# Editing a minibinder against a predicted bacterial phosphoribosyltransferase

Target, a predicted phosphoribosyltransferase from bacteria: MFKDRVDAGKKLAEKLKELEPFENSIILALPRGGVPVAYEVAKILNIPLDVIIVRKLGAPLNEEFAIGSLVEGNPERVILNEDVIRKLGIEKKYLDEVINKERNELHRREELYRKSQNILSTIKNKKVILIDDGVATGYTIKAALTAIREQEPSSIIVALPVAPLDALRELDRLADQVIILETPEPFWAVGAHYKYFNQTSDTEVVKLLNQF

Starting binder: MERLKRALKQEVDDLVQAILDEFGPQYAPKLGRMRDIARRQIQAARSPEEARKKAKLHLAMLKVFAEHFEALRQ

Co-folded model of the target and the binder:
Amino acid sequence: MFKDRVDAGKKLAEKLKELEPFENSIILALPRGGVPVAYEVAKILNIPLDVIIVRKLGAPLNEEFAIGSLVEGNPERVILNEDVIRKLGIEKKYLDEVINKERNELHRREELYRKSQNILSTIKNKKVILIDDGVATGYTIKAALTAIREQEPSSIIVALPVAPLDALRELDRLADQVIILETPEPFWAVGAHYKYFNQTSDTEVVKLLNQF
Amino acid sequence: MERLKRALKQEVDDLVQAILDEFGPQYAPKLGRMRDIARRQIQAARSPEEARKKAKLHLAMLKVFAEHFEALRQ
Repeated sequence: MFKDRVDAGKKLAEKLKELEPFENSIILALPRGGVPVAYEVAKILNIPLDVIIVRKLGAPLNEEFAIGSLVEGNPERVILNEDVIRKLGIEKKYLDEVINKERNELHRREELYRKSQNILSTIKNKKVILIDDGVATGYTIKAALTAIREQEPSSIIVALPVAPLDALRELDRLADQVIILETPEPFWAVGAHYKYFNQTSDTEVVKLLNQF
Repeated sequence: MERLKRALKQEVDDLVQAILDEFGPQYAPKLGRMRDIARRQIQAARSPEEARKKAKLHLAMLKVFAEHFEALRQ
């Protein structure tokens, strides 16, 4: 459906124009893939852009399976799926190890993408627009929403080019408004709805963020 | 031990296919990666006990994954 993340971002910006004005607003992108989308939105709507860095905490023996999230901040936030941890019998020693590993990667990305580690301390009373390139299960975006809500923004808009309808229902409980351009049925994977969906590099993220 | 590993890998394959049959193909890439990881770790096991432990964990993760989708269908 979308040509690439630039195309998706431009279309998302046009939809978001219907909600203007965006006074006292900030766009937060989920890196890395969310940044090219959010960049186009920020450029078109003339809204400040930054990232919110979230790391997935993977299960033992299968890092693809999420058991929690680590969200940047001061303090950093560890959000665990306690039911899953209990059902899988995951030991505290493992949790400590995976949290430390992902904390190191989180700090690497913080250092690389920006100097400030206080983005969440700056969003109180602001309208936050949270953007990713799409959502399948929504685990990382839900963790971001939790951390953002704790900072008492005036409102939270989730804006996505593509996600399944089921994700819309879950996000609706966590955000004040959810904008999704496409809710395809069947939903395959986020990348299946883009003609070009190459992995976004650290270099591209930095380049786009430096233009803001 | 190779017969056990083959049987455990087959259990993983069967569960993945059952989940795909029940919930549709949109999760095929993620389920495929979960299956491949499980199969590699079962094959790499150095004892029958290790093979069974790894299979049990991977099957549990697949079942938790399926429970999430069952809840979303309501």

Every structure here, and every gain, loss or lack of change, is computed rather than measured.

## Gln41Met

With the starting binder as the template, Gln41Met is predicted to weaken binding. Gln41, on helix 2, rests against target Leu61 and hydrogen-bonds to its backbone. Methionine cannot donate such a bond, which may be one reason the mutant has no reliable placement.

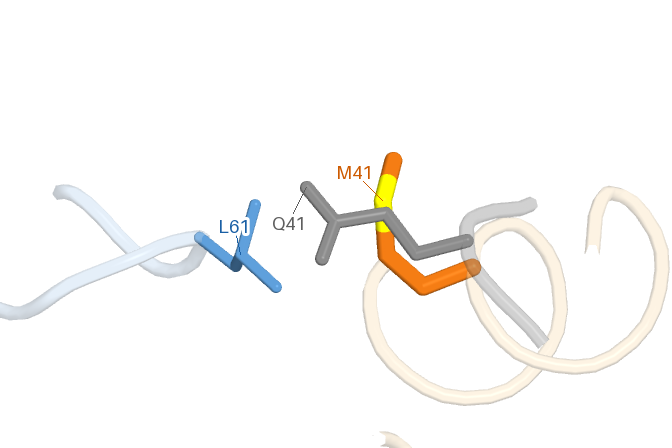
Gln41Met beside target Leu61, with the old side chain gray, the new one orange and the target blue. Only one of the repeated predictions is pictured each time, with dashes for its possible hydrogen bonds; the text counts only contacts that most of the models share.

## Met61Gln

Met61Gln underperforms in silico. The binder's Met61, on helix 3, nestles among target Asn62, Phe65 and Leu88. A polar amide probably suits this largely hydrophobic site poorly, and the mutant's binding mode is uncertain.

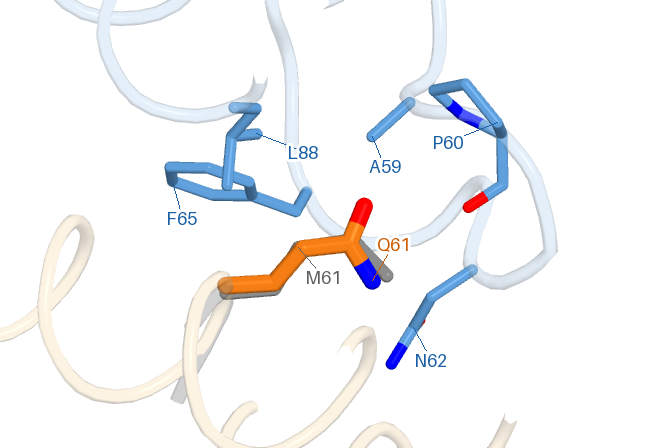
Met61Gln with target Ala59, Pro60, Asn62, Phe65 and Leu88.

## Leu72Ala

Leu72Ala leaves predicted affinity about the same and is not kept. Alanine gives up leucine's contacts with target Asp166 and Glu170. Binder Gln26 also leaves target Trp188, and binder Gln41 loses its hydrogen bond, so none of these interactions appears essential here.

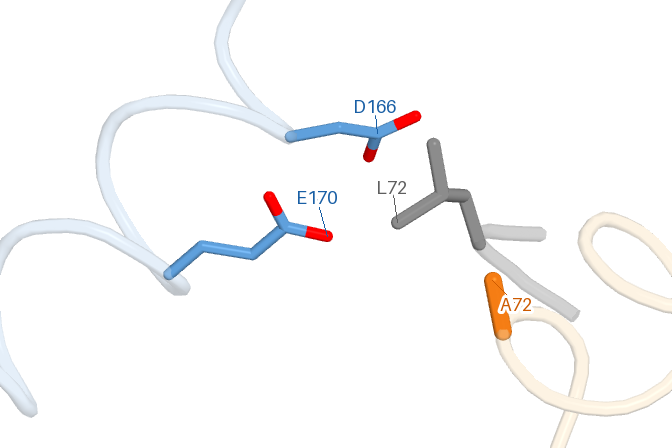
Leu72Ala with target Asp166 and Glu170.

## Ile37Glu

For Ile37Glu, the predicted effect is negative. Ile37, on helix 2, only grazes target Leu61 and Asn62. The mutant cannot be placed with confidence, but a carboxylate here might be costly to bury or be repelled by target Glu64.

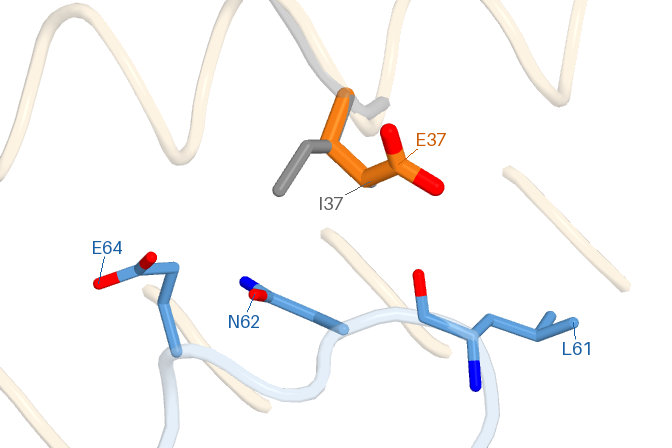
Ile37Glu laid onto the template's pose, with target Leu61, Asn62 and Glu64.

## Leu57Ile

Leu57Ile is predicted to destabilize the complex. Leu57, on helix 3, fits against target Pro60, Leu61 and Leu88, whereas the mutant finds no convincing arrangement. Isoleucine is similarly hydrophobic but branches nearer the backbone, suggesting that shape matters here.

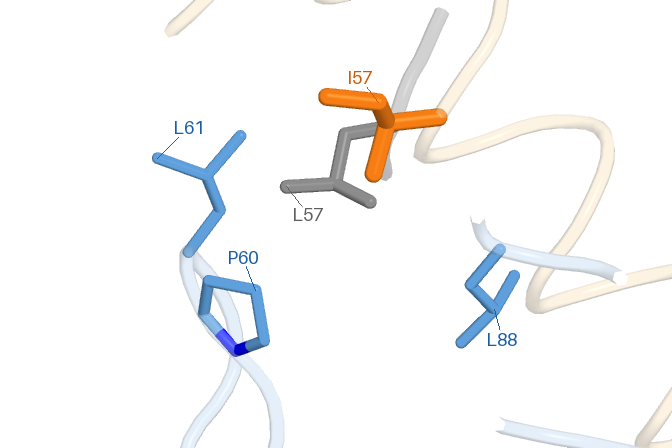
Leu57Ile with target Pro60, Leu61 and Leu88.

## Ile37Thr, Gln41Asn, Lys54Arg and His58Gln

Together, Ile37Thr, Gln41Asn, Lys54Arg and His58Gln have a neutral predicted effect. Binder Thr37 settles against target Asn62, and binder Met61 reaches target Ala59. Around target Leu61, Asn41 retains glutamine's interactions, Gln58 trades packing for a backbone hydrogen bond, and Arg54 makes looser contact than lysine did. Gains and losses may cancel, and the template stays unchanged.

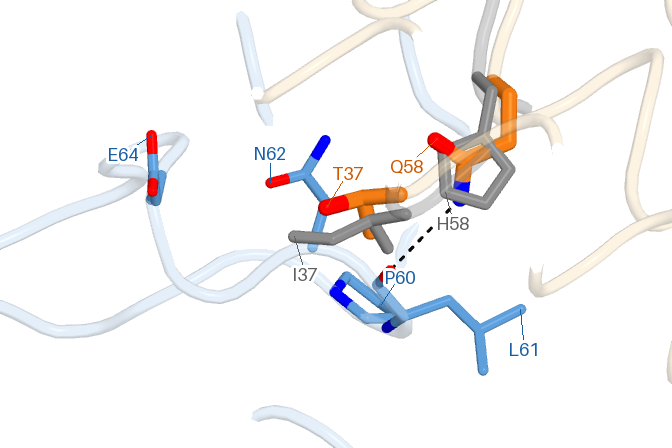
His58Gln and Ile37Thr with target Pro60, Leu61, Asn62 and Glu64.

## His68Ile

Predicted affinity is lower with His68Ile. His68, on helix 3, has no consistent partner on the target, and the mutant's position is uncertain, so the contacts do not explain the result.

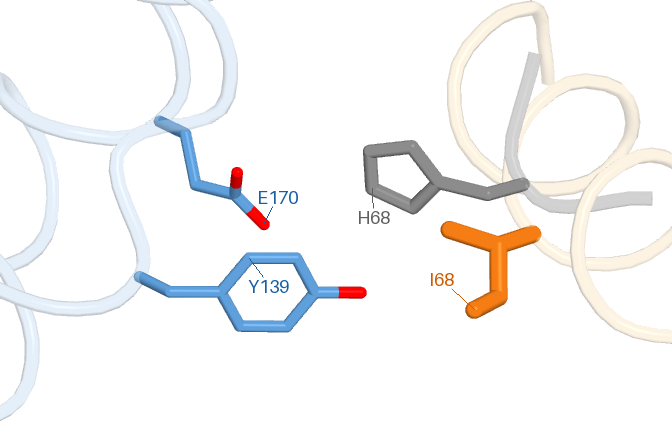
His68Ile with target Tyr139 and Glu170.

## Pro25Phe

Pro25Phe roughly matches the template in silico and is set aside. On helix 2, proline only brushes target Trp188, while phenylalanine lies against both Pro186 and Trp188. Binder Gln26 loses its own contact with that tryptophan, so one interaction may simply replace another.

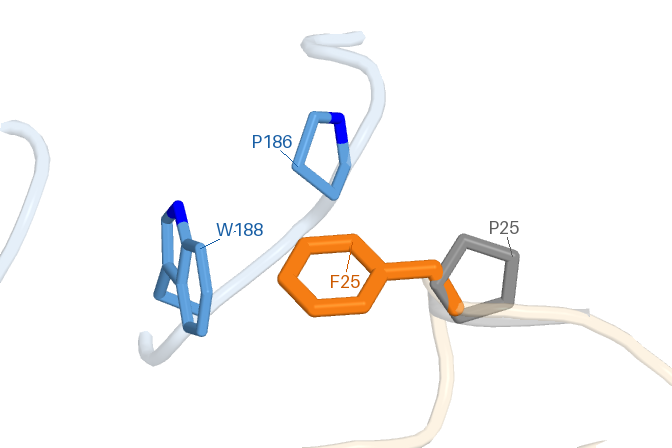
Pro25Phe with target Pro186 and Trp188, the old binder laid onto the new pose.

## Pro29Tyr

Pro29Tyr is predicted to strengthen binding, and this mutant becomes the template. Proline makes no lasting contact, whereas tyrosine leans on target Trp188 and Ala189. Binder Tyr27 gains a hydrogen bond to target Asp166, although binder Gln26 loses its contact and Gln41 its hydrogen bond. The ring's added surface probably helps, and removing a proline may also steady helix 2.

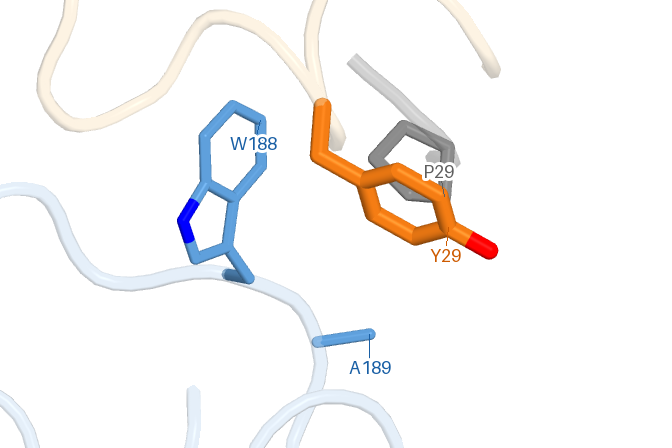
Pro29Tyr with target Trp188 and Ala189.

## Gln41Asn

Gln41Asn outperforms the new template in silico and is carried forward. Glutamine now only rests against target Leu61, while asparagine restores the hydrogen bond to its backbone. The shorter amide seems to suit this spacing. The same edit belonged to the earlier neutral combination, so its value may depend on the surrounding sequence.

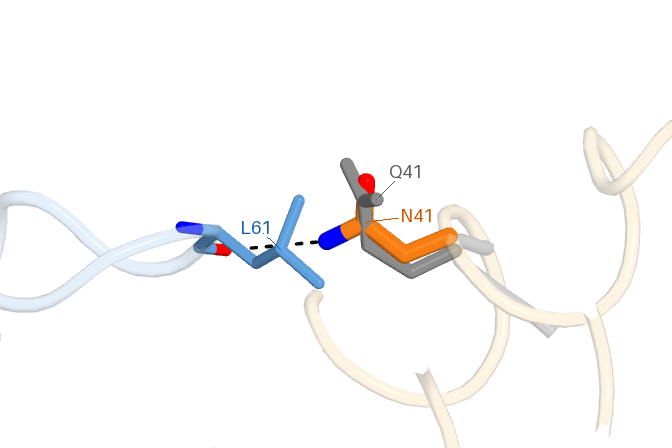
Gln41Asn with target Leu61.

## Met61Ile

With Met61Ile, predicted affinity is far lower. Methionine spans target Ala59, Asn62, Phe65 and Leu88, but isoleucine reaches only the last two, and binder Leu57 loses target Leu88. New contacts from binder Lys30, Arg33 and Met34 to target Glu64, including a salt bridge, do not compensate. Taken with Met61Gln, this suggests that the site needs both reach and hydrophobicity.

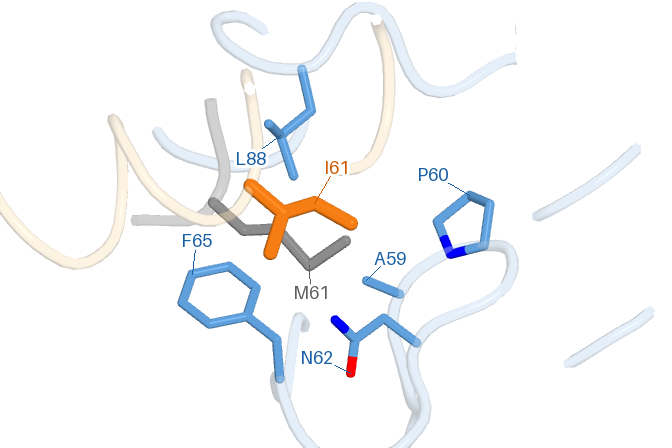
Met61Ile with target Ala59, Pro60, Asn62, Phe65 and Leu88.

## Phe65Lys

The binder edit Phe65Lys is predicted to stabilize the complex and joins the template. Both side chains skim the target's own Phe65 from helix 3, and lysine also brushes target Thr137. Such faint contacts explain little, though lysine may be more comfortable at a partly exposed edge.

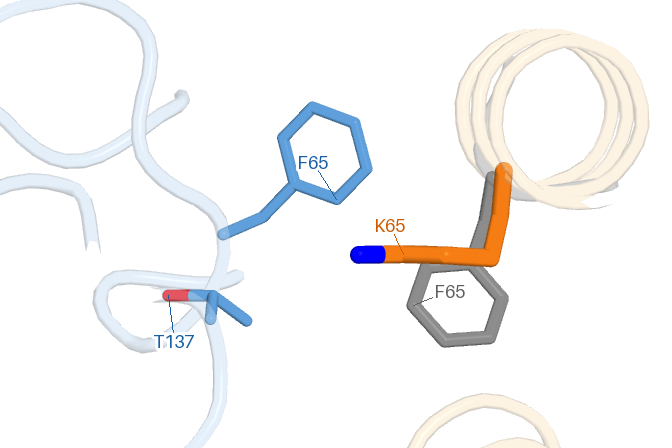
Binder Phe65Lys with target Phe65 and Thr137.

## Ala7Glu, Lys30Glu, Lys54Arg and Phe69Leu

Combining Ala7Glu, Lys30Glu, Lys54Arg and Phe69Leu has a positive predicted effect, and all four are kept. Arg54 lies against target Leu61 as lysine did, and binder position 30 shifts its light contact from target Ala136 to Thr137. Binder positions 7 and 69 have no persistent target partner before or after. The contacts offer no clear cause, and no single edit can take the credit.

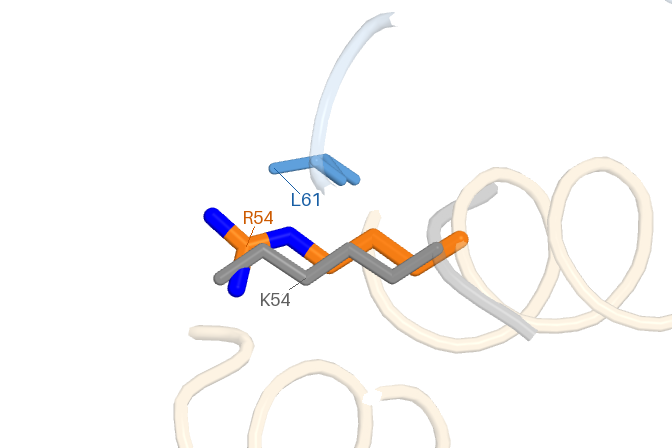
Lys54Arg with target Leu61.

## Tyr27Asn, Arg33Ser, Leu57Ile and Ala60Phe

The mutant carrying Tyr27Asn, Arg33Ser, Leu57Ile and Ala60Phe underperforms by a wide margin in silico. Asn27 loses the hydrogen bond to target Asp166, Ser33 loses the salt bridge to target Glu64, and Ile57 keeps only target Leu61. Phe60 gains firmer contact with target Leu88, but binder Met61 and Val64 each lose some packing. The losses probably add up, though only Leu57Ile has also been tried alone.

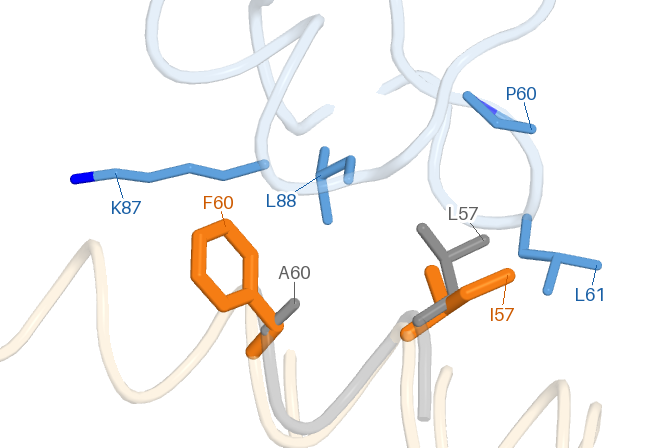
Leu57Ile and Ala60Phe with target Pro60, Leu61, Lys87 and Leu88.

## Glu30Asn

Glu30Asn makes little difference to predicted affinity, so the template keeps glutamate. A glancing contact with target Thr137 disappears, suggesting that neither this contact nor the negative charge contributes much.

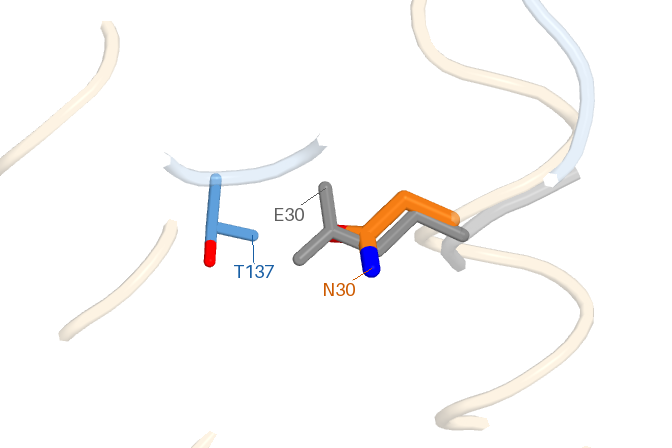
Glu30Asn with target Thr137.

## Arg54Glu

Arg54Glu is predicted to weaken binding sharply. Glutamate still meets target Leu61 from helix 3, but binder Asn41 loses its packing against that leucine. Since lysine and arginine are both tolerated, charge reversal is a plausible cause, although the contacts alone do not account for so large a drop.

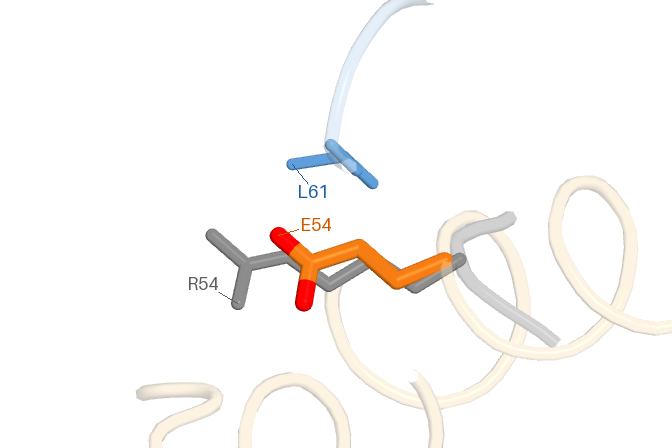
Arg54Glu with target Leu61.

## Leu72Ile

The predicted effect of Leu72Ile is neutral, and leucine stays. Isoleucine keeps target Glu170 but loses Asp166 and the bond from the binder's backbone to target Arg169. As with alanine, this end of helix 3 appears forgiving.

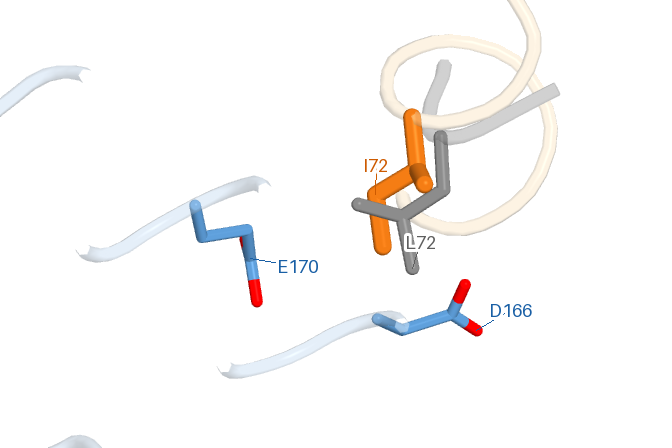
Leu72Ile with target Asp166 and Glu170.

## Tyr29Trp, Asn41Tyr, Leu57Val and His68Asn

Tyr29Trp, Asn41Tyr, Leu57Val and His68Asn together are predicted to destabilize the complex greatly. Trp29 preserves the contacts with target Trp188 and Ala189, and Asn68 swaps a faint contact with target Glu170 for one with Tyr139. Tyr41 loses the hydrogen bond to target Leu61, Val57 no longer reaches target Pro60 or Leu88, and binder Val64 leaves target Val84. Positions 41 and 57 are the likeliest causes, but the edits cannot be separated.

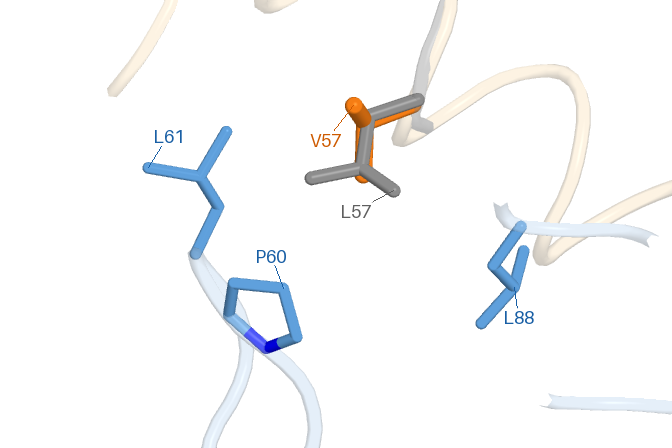
Leu57Val with target Pro60, Leu61 and Leu88.

## The final design and what the predictions favor

The best design is the last template: MERLKRELKQEVDDLVQAILDEFGPQYAYELGRMRDIARRNIQAARSPEEARKRAKLHLAMLKVKAEHLEALRQ

It carries Ala7Glu, Pro29Tyr, Lys30Glu, Gln41Asn, Lys54Arg, Phe65Lys and Phe69Leu. It far outperforms the starting binder in silico, and its interface is modelled with confidence.

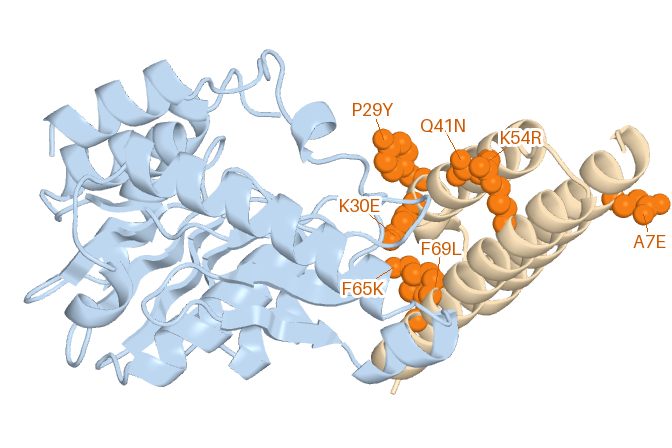
The final complex, with the target pale blue, the binder pale orange and side chains that differ from the start as orange spheres.

The predictions favor a close hydrophobic fit to the target loop from Ala59 to Phe65 and the helix bearing Val84 and Leu88. On the binder, this means leucine at 57 and a long, flexible methionine at 61, supported by Met34, Ile37 and Val64. Around target Leu61, they favor a short amide at binder position 41 to bond with the backbone, and a positive side chain at 54.

Farther out, an aromatic ring at binder position 29 covers target Trp188 and Ala189. Binder Tyr27, Arg33 and Glu67 make polar links to target Asp166, Glu64 and Lys87, respectively, though none is tested alone. Binder positions 25, 30 and 72 tolerate the substitutions tried.

The binder edits to avoid, according to the predictions, are β-branched residues at 57 or 61, a polar amide at 61, glutamate at 37 or 54, methionine or probably a bulky ring at 41, and isoleucine at 68.